# Nanobody variants against UPF0473 protein stu1961

The starting design was a 123-residue nanobody modelled against UPF0473 protein stu1961.

Target sequence: MSHNHDHNHDHEVITLVDEQGNETLFEILLTIDGREEFGKNYVLLVPAGAEEDADGEIEIQAYSFTENEDGTEGDLQPIPEDSDAEWDMIEEVFNSFIDEN

Starting nanobody: EVQLLESGGGEVQPGGSLRLSCAASGFIFSYNIMSWYRQAPGKQREWVSVIYFLGGTNYAESVKGRFTISRDNAKNTLYLQMSSLRAEDTAVYYCAKTDNFDKDTRYVRPGYWGQGTLVTVKP

Modelled complex:
């Protein structure tokens, strides 16, 4: 049996700030080590404590980041919508994570 | 096959309590976002509660403080503890597992449902 869950994180949350200055807390669902294929890492987020809409949809937000030279994590960067290879990888990894191996 | 089987429904007086269970199989339960929904006769299905796989929870405003969602990953079982029940809580309650993430929409949504368990709060 294999896990496609490449990172065992300590249940972390992060805060993102919108253009109006509103802070929203997110749970980190998983991180993905994409350094070999894409030169960067990825984090998938879900809102912490936010109410669902009537259809029960949950937005999964994904960002990329790189490590700084001092070993700290760099800023989160958006993933371009037309980066098909990155989005294909994210879809495959997440769906393997939430489904059977 | 994904399978979800709710139980624990029944008739109860106003102010009473029930505990619903949902037995899950056919997927890795602990890696999944799980939810409860309900549907009253003649109404649209509505979200009740969610539990994220790292243990965070959230609730519809109408049930906050009265309902508690929990999970037992060793038993592959989702729970909804309902207390202080009211007539408007009468509904069929459904356990749900998310469908696959779609990179084009950027959302997950419920895609697998149990058959439901009826909760009736007497008037």
């Amino acid at each position: 049996m294999s896990h496609n869950h490449d990172h065992n994180h300590d249940h972390e949350v992060i805060t993102l700030v919108d253009e109006q200055g509103n802070e929203t807390l997110f749970e980190i669902l998983l991180t993905i080590d994409g350094r070999e294929e894409f030169g960067k890492n990825y984090v998938l987020l879900v809102p912490a404590g936010a109410e669902e809409d009537a259809d029960g949809e949950i937005e999964i937000q994904a960002y990329s980041f790189t490590e700084n030279e001092d070993g700290t994590e760099g800023d989160l960067q958006p993933i371009p919508e037309d980066s098909d290879a990155e989005w294909d990888m994210i879809e495959e990894v997440f769906n393997s994570f939430i489904d059977e191996n | 096959e994904v399978q979800l089987l709710e139980s624990g429904g029944g008739e109860v007086q106003p102010g009473g309590s029930l505990r619903l269970s949902c037995a899950a199989s056919g997927f890795i339960f602990s890696y999944n976002i799980m939810s409860w929904y309900r549907q009253a006769p003649g109404k649209q299905r509505e979200w009740v509660s969610v539990i994220y796989f790292l243990g965070g929870t959230n609730y519809a405003e109408s049930v906050k403080g009265r309902f508690t969602i929990s999970r037992d990953n060793a038993k592959n079982t989702l729970y909804l503890q309902m207390s202080s029940l009211r007539a408007e809580d009468t509904a069929v309650y459904y356990c749900a597992k998310t469908d696959n993430f779609d990179k084009d929409t950027r959302y997950v949504r419920p895609g697998y449902w149990g058959q439901g368990t009826l909760v009736t709060v007497k008037p």

Numbering is sequential along each chain and follows no antibody scheme. In the starting model, CDR3 paired its backbone with target Ile58 and Ile60 and reached the helix carrying Trp87, Glu91 and Phe94. CDR1 lay near target Phe97 and Ile98, while CDR2 covered Leu29, Val46 and the loop around Ala50.

All structures and outcomes here were computed, and none was measured. Each trial mutated the parent, meaning the best design up to that point.

## CDR3 and the CDR2 flank

Owing to K103S, the complex was predicted to weaken. Binder Lys103 had lain against target Trp87, Asp88 and Glu91, forming a salt bridge with Asp88. The variant could not be placed reliably, but serine probably lacked the reach and charge to suit this acidic helix.

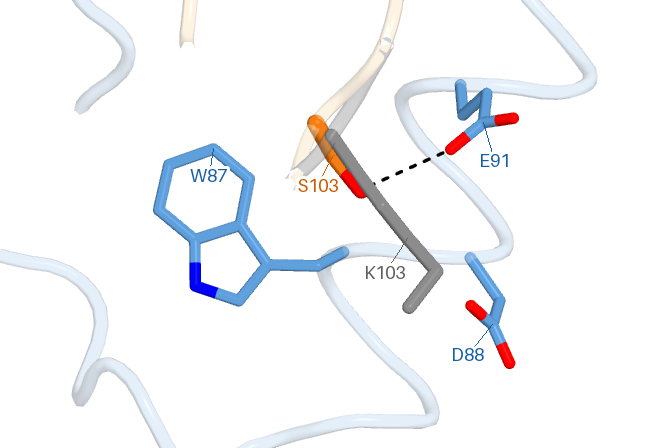
K103S is shown with the old side chain gray, the new one orange, and target Trp87, Asp88 and Glu91 blue. Here and below, any dashes link polar atoms that lie close in one sampled model; the description keeps to bonds found in a majority of the models.

The effect of R106W+Y107N on predicted binding was strongly negative. Binder Arg106 had paired backbones with target Ile60 and rested on Trp87, while binder Tyr107 covered target Glu57 through Glu59. No dependable model emerged, and either the bulky indole or the shorter asparagine could have disturbed this stretch.

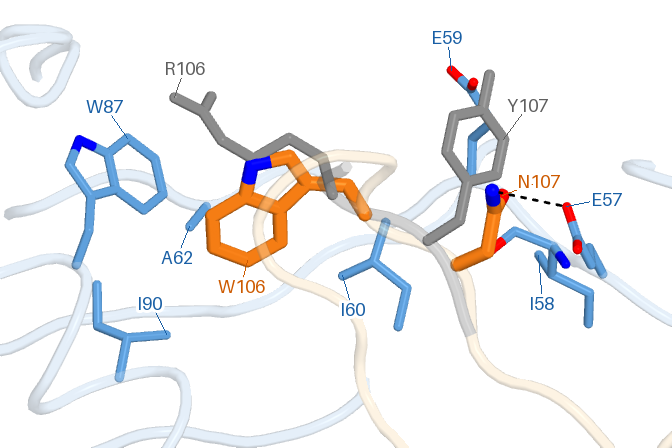
R106W+Y107N is shown with target Glu57 through Ile60 and Trp87.

In the Y52F+P110Q variant, modelled recognition of the target was poorer than in the parent. Binder Tyr52 had contacted target Val46 and Ile58, and binder Pro110 had sat against target Gly56. Losing the hydroxyl or proline's rigidity may have mattered, but the variant's position was too uncertain to tell.

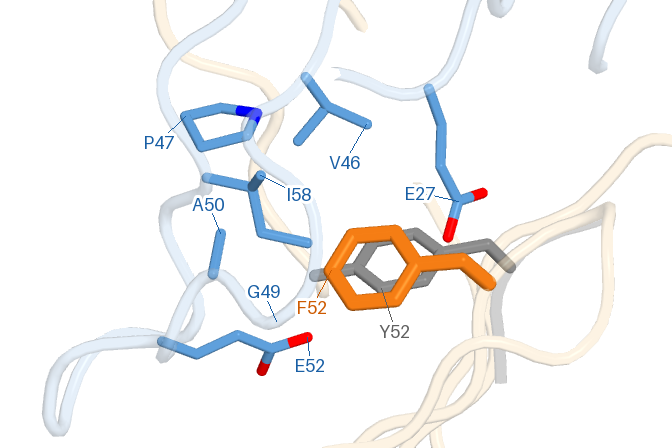
Y52F is shown near target Glu27, Val46 and Ile58.

The computed binding call for Y59L was essentially no change. Binder Tyr59 had no consistent partner, and leucine only grazed target Glu51, suggesting a peripheral position. The parent was retained.

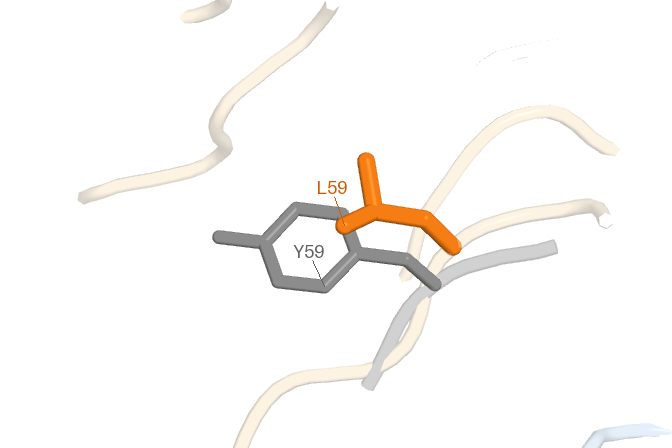
Y59L is shown with no target residue close enough to draw.

The binder bearing G56E+F101V underperformed the parent in prediction and had no well-defined placement. Binder Phe101 had nestled against target Ile60, Glu91 and Phe94, a space valine would fill less fully. G56E also put an acid where glycine had brushed target Glu27, so either mutation could have been responsible.

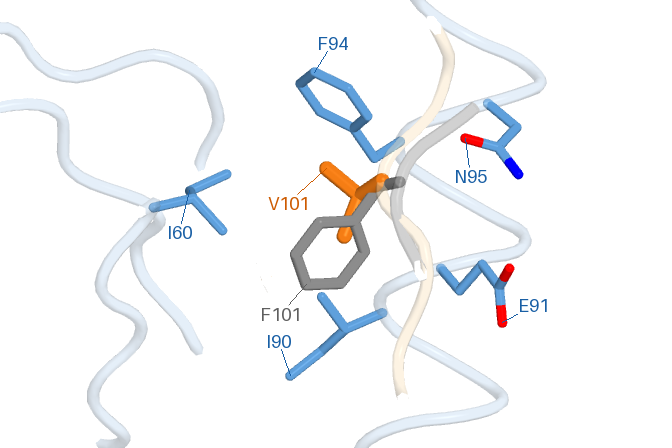
F101V is shown among target Ile60, Glu91, Phe94 and Asn95.

## The base of CDR3

Owing to T98Y+D102N, the modelled complex strengthened, and both mutations were carried forward. Binder Thr98 had scarcely reached target Ile98, whereas tyrosine lay against target Ile58 and hydrogen-bonded to the backbone of target Gly56. D102N removed a negative charge beside target Glu91, and binder Tyr37 gained a hydrogen bond to the target's Asp55 backbone. Added packing and reduced repulsion were both plausible causes.

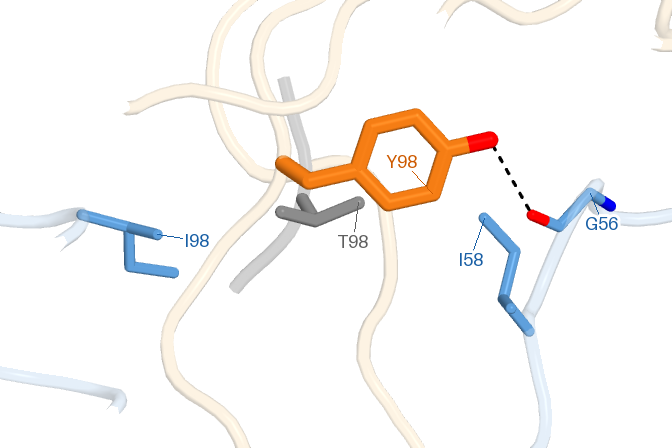
T98Y is shown with target Gly56, Ile58 and Ile98.

## CDR1, CDR2 and the interface rim

The effect of G26Y on predicted binding was neutral, and it was not kept. Glycine had skimmed target Glu100 and Asn101, and tyrosine only skimmed Asn101. The ring apparently found little to hold at the target's C-terminus.

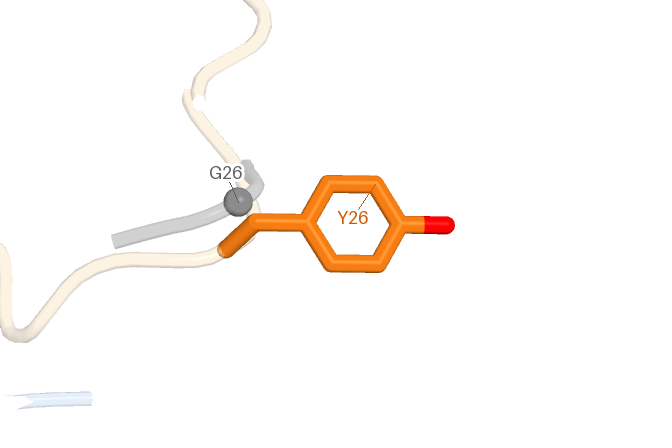
G26Y is shown with no target residue within drawing range.

In the F53L variant, predicted recognition improved, making it the new parent. Phenylalanine had contacted target Leu29, Phe94 and Phe97. Leucine kept only Leu29 of these, but its backbone hydrogen-bonded to target Glu27, and binder Ile28 paired backbones with target Glu100. The smaller side chain may have let both loops settle more closely.

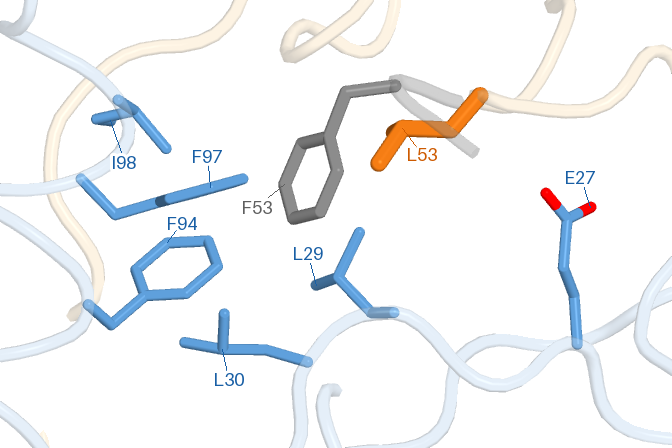
F53L is shown with target Glu27, Leu29, Phe94 and Phe97.

The computed binding call for G55Y+R106N was no appreciable change, so the parent stayed. Binder Asn106 preserved the backbone bond to target Ile60 but lacked arginine's contact with Trp87 and salt bridge to Glu81. Binder position 55, previously just grazing target His11, now joined binder Gly56 in backbone hydrogen bonds to target Glu27. Gains and losses may have cancelled.

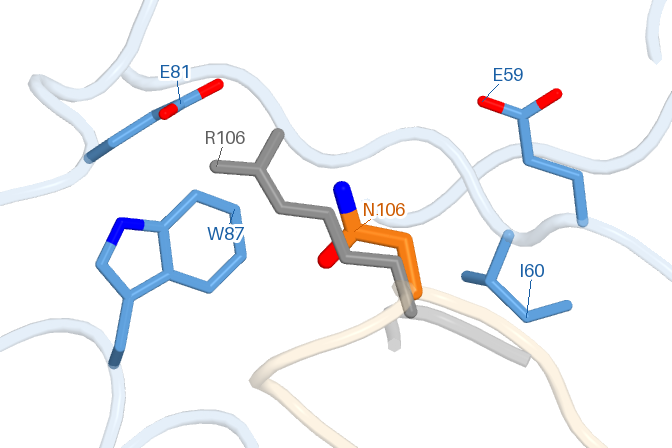
R106N is shown with target Ile60, Glu81 and Trp87.

The binder bearing Y31N was predicted to perform like the parent and was set aside. Tyrosine had rested on target Phe97 and Glu100. Asparagine kept the Phe97 contact and hydrogen-bonded to its backbone, while binder Leu53 also reached that residue. An aromatic ring therefore seemed optional here.

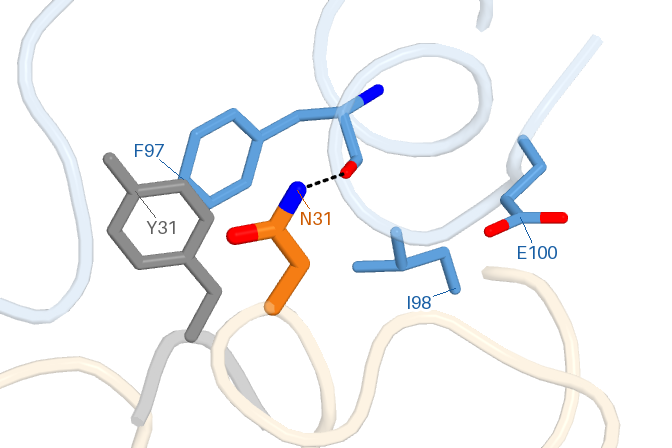
Y31N is shown beside target Phe97, Ile98 and Glu100.

Owing to G55T+N58W, the complex was predicted to strengthen, and the pair joined the parent. Binder Asn58 had touched only target Ala50, whereas tryptophan spread across Ala48 through Glu52 and hydrogen-bonded to the Ala50 backbone. Binder position 55 traded a glancing contact with target His11 for one with Glu27, to which binder Gly56 gained a backbone hydrogen bond. The broad indole probably suited the small residues of this loop, although neither mutation was tested alone.

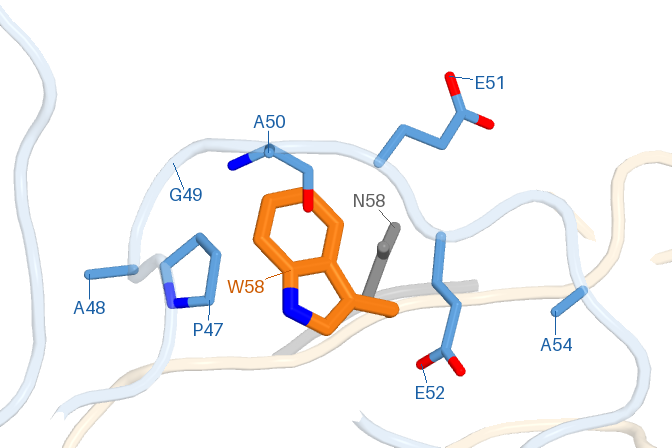
N58W is shown along target Pro47 through Glu52.

## CDR3 along the acidic helix and loop

The effect of Y98T+K103M on predicted binding was sharply negative, leaving no trustworthy arrangement of the complex. Restoring threonine removed the ring that had lain on target Gly56 and Ile58. Methionine kept much of lysine's length but could not form a salt bridge with target Asp88. This agreed with K103S in suggesting a role for charge, though the reversion may have contributed too.

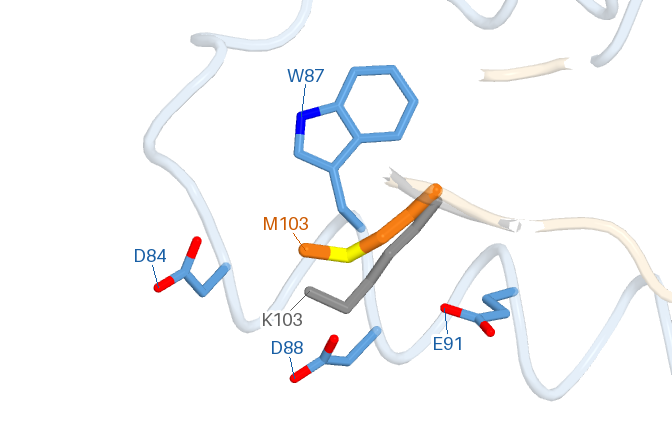
K103M is shown with target Asp84, Trp87, Asp88 and Glu91.

In the Y31R+Y107K variant, modelled recognition was about equal to the parent's, and neither mutation was kept. Binder Arg31 held target Phe97 and formed a salt bridge with Glu100, but lost tyrosine's contact with His9. Binder Lys107 still lay along target Glu57 through Glu59 and added a salt bridge to Asp53, while binder Tyr37 lost its bond to target Asp55. The extra charge pairs brought no net advantage.

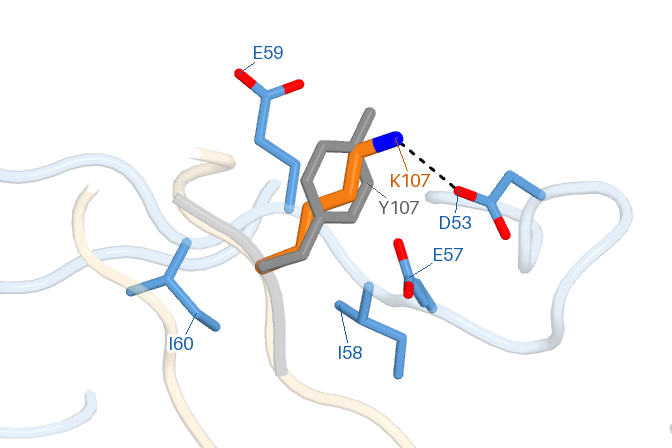
Y107K is shown with target Asp53 and Glu57 through Ile60.

The computed binding call for L54K+Y107F was a large loss. Binder Phe107 covered the same target residues as tyrosine, Glu57 through Glu59. Binder Lys54 kept target His11 but lost leucine's contact with Glu12 and backbone bond to Glu27. Binder Gly56 also let go of target Glu27, and binder Tyr31 of target Glu100, although binder Ile33 reached target Leu29. These shifts suggested a disturbed CDR2, without excluding a cost from the missing hydroxyl.

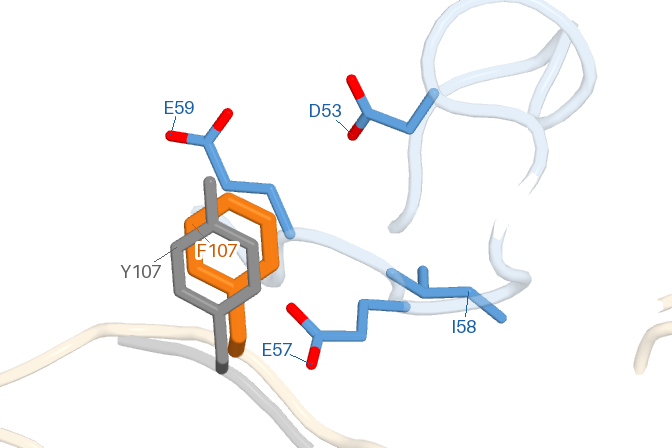
Y107F is shown beside target Asp53, Glu57, Ile58 and Glu59.

The binder bearing W58V+V108W fell far below the parent in prediction. Binder Val58 reached only target Ala50 and Glu51 and lost the hydrogen bond to Ala50. Binder Val108 had fitted against target Ile58 and Ile60; tryptophan kept the backbone pairing with Ile58 and extended to Leu29, Phe94 and Ile98. Binder Asn32 and Lys97 lost contacts with target Ile98, while binder Tyr52 and Asn100 gained others. Reduced loop coverage, crowding at the centre, or both could explain the drop.

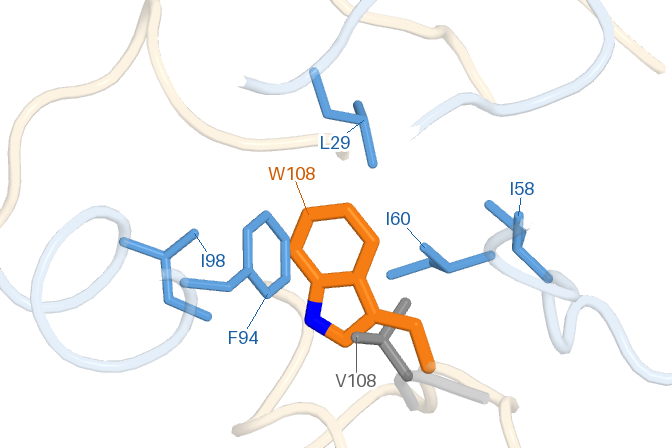
V108W is shown among target Leu29, Ile58, Ile60, Phe94 and Ile98.

Owing to T55R+R106V, the predicted complex weakened greatly, and its geometry became uncertain. Binder Thr55 had only brushed target Glu27, while binder Arg106 had paired with target Ile60 and leaned on Trp87. Since asparagine had been tolerated at 106 alongside G55Y, lost charge alone seemed an insufficient explanation. Branched valine may have fitted poorly, or arginine may have unsettled CDR2.

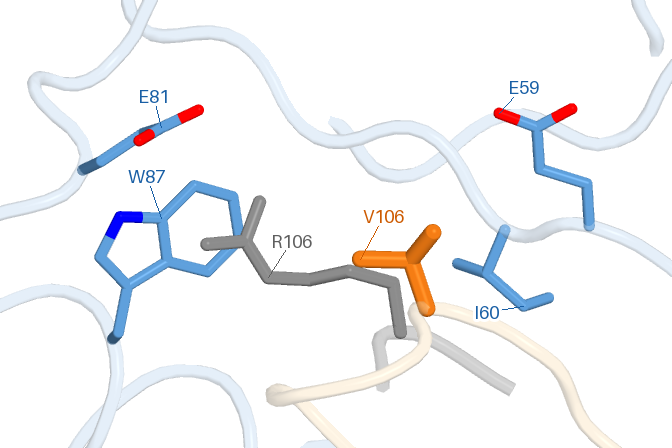
R106V is shown with target Glu59, Ile60, Glu81 and Trp87.

## The whole interface

The best design carried F53L+G55T+N58W+T98Y+D102N. It ranked far above the start, and its interface was predicted with moderate confidence.

Final nanobody: EVQLLESGGGEVQPGGSLRLSCAASGFIFSYNIMSWYRQAPGKQREWVSVIYLLTGTWYAESVKGRFTISRDNAKNTLYLQMSSLRAEDTAVYYCAKYDNFNKDTRYVRPGYWGQGTLVTVKP

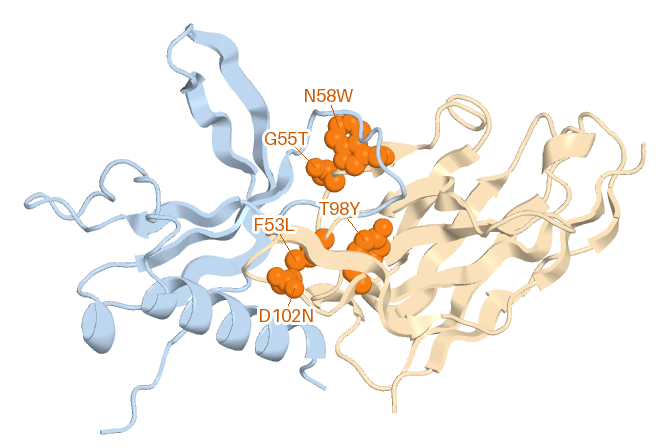
The final complex is shown with the target pale blue, the binder pale orange, and side chains differing from the start as orange spheres.

The predictions favored a CDR3 whose positions 106 and 108 paired backbones with target Ile60 and Ile58, with lysine at 103 reaching target Asp88. In CDR2, they preferred leucine to phenylalanine at 53, accompanied by backbone hydrogen bonds to target Glu27. Paired mutations gave less direct support for aromatic side chains at binder positions 58, 98 and 101, leucine at 54, a neutral residue at 102 and compact valine at 108.

Binder positions 26, 31 and 59 tolerated the substitutions tried. The predictions disfavored uncharged replacements for Lys103 and variants that shrank the aromatic anchors or enlarged position 108. Although the target is acidic, no variant that added positive charge improved on its parent, so the models favored well-placed charge and close fit over a more basic binder.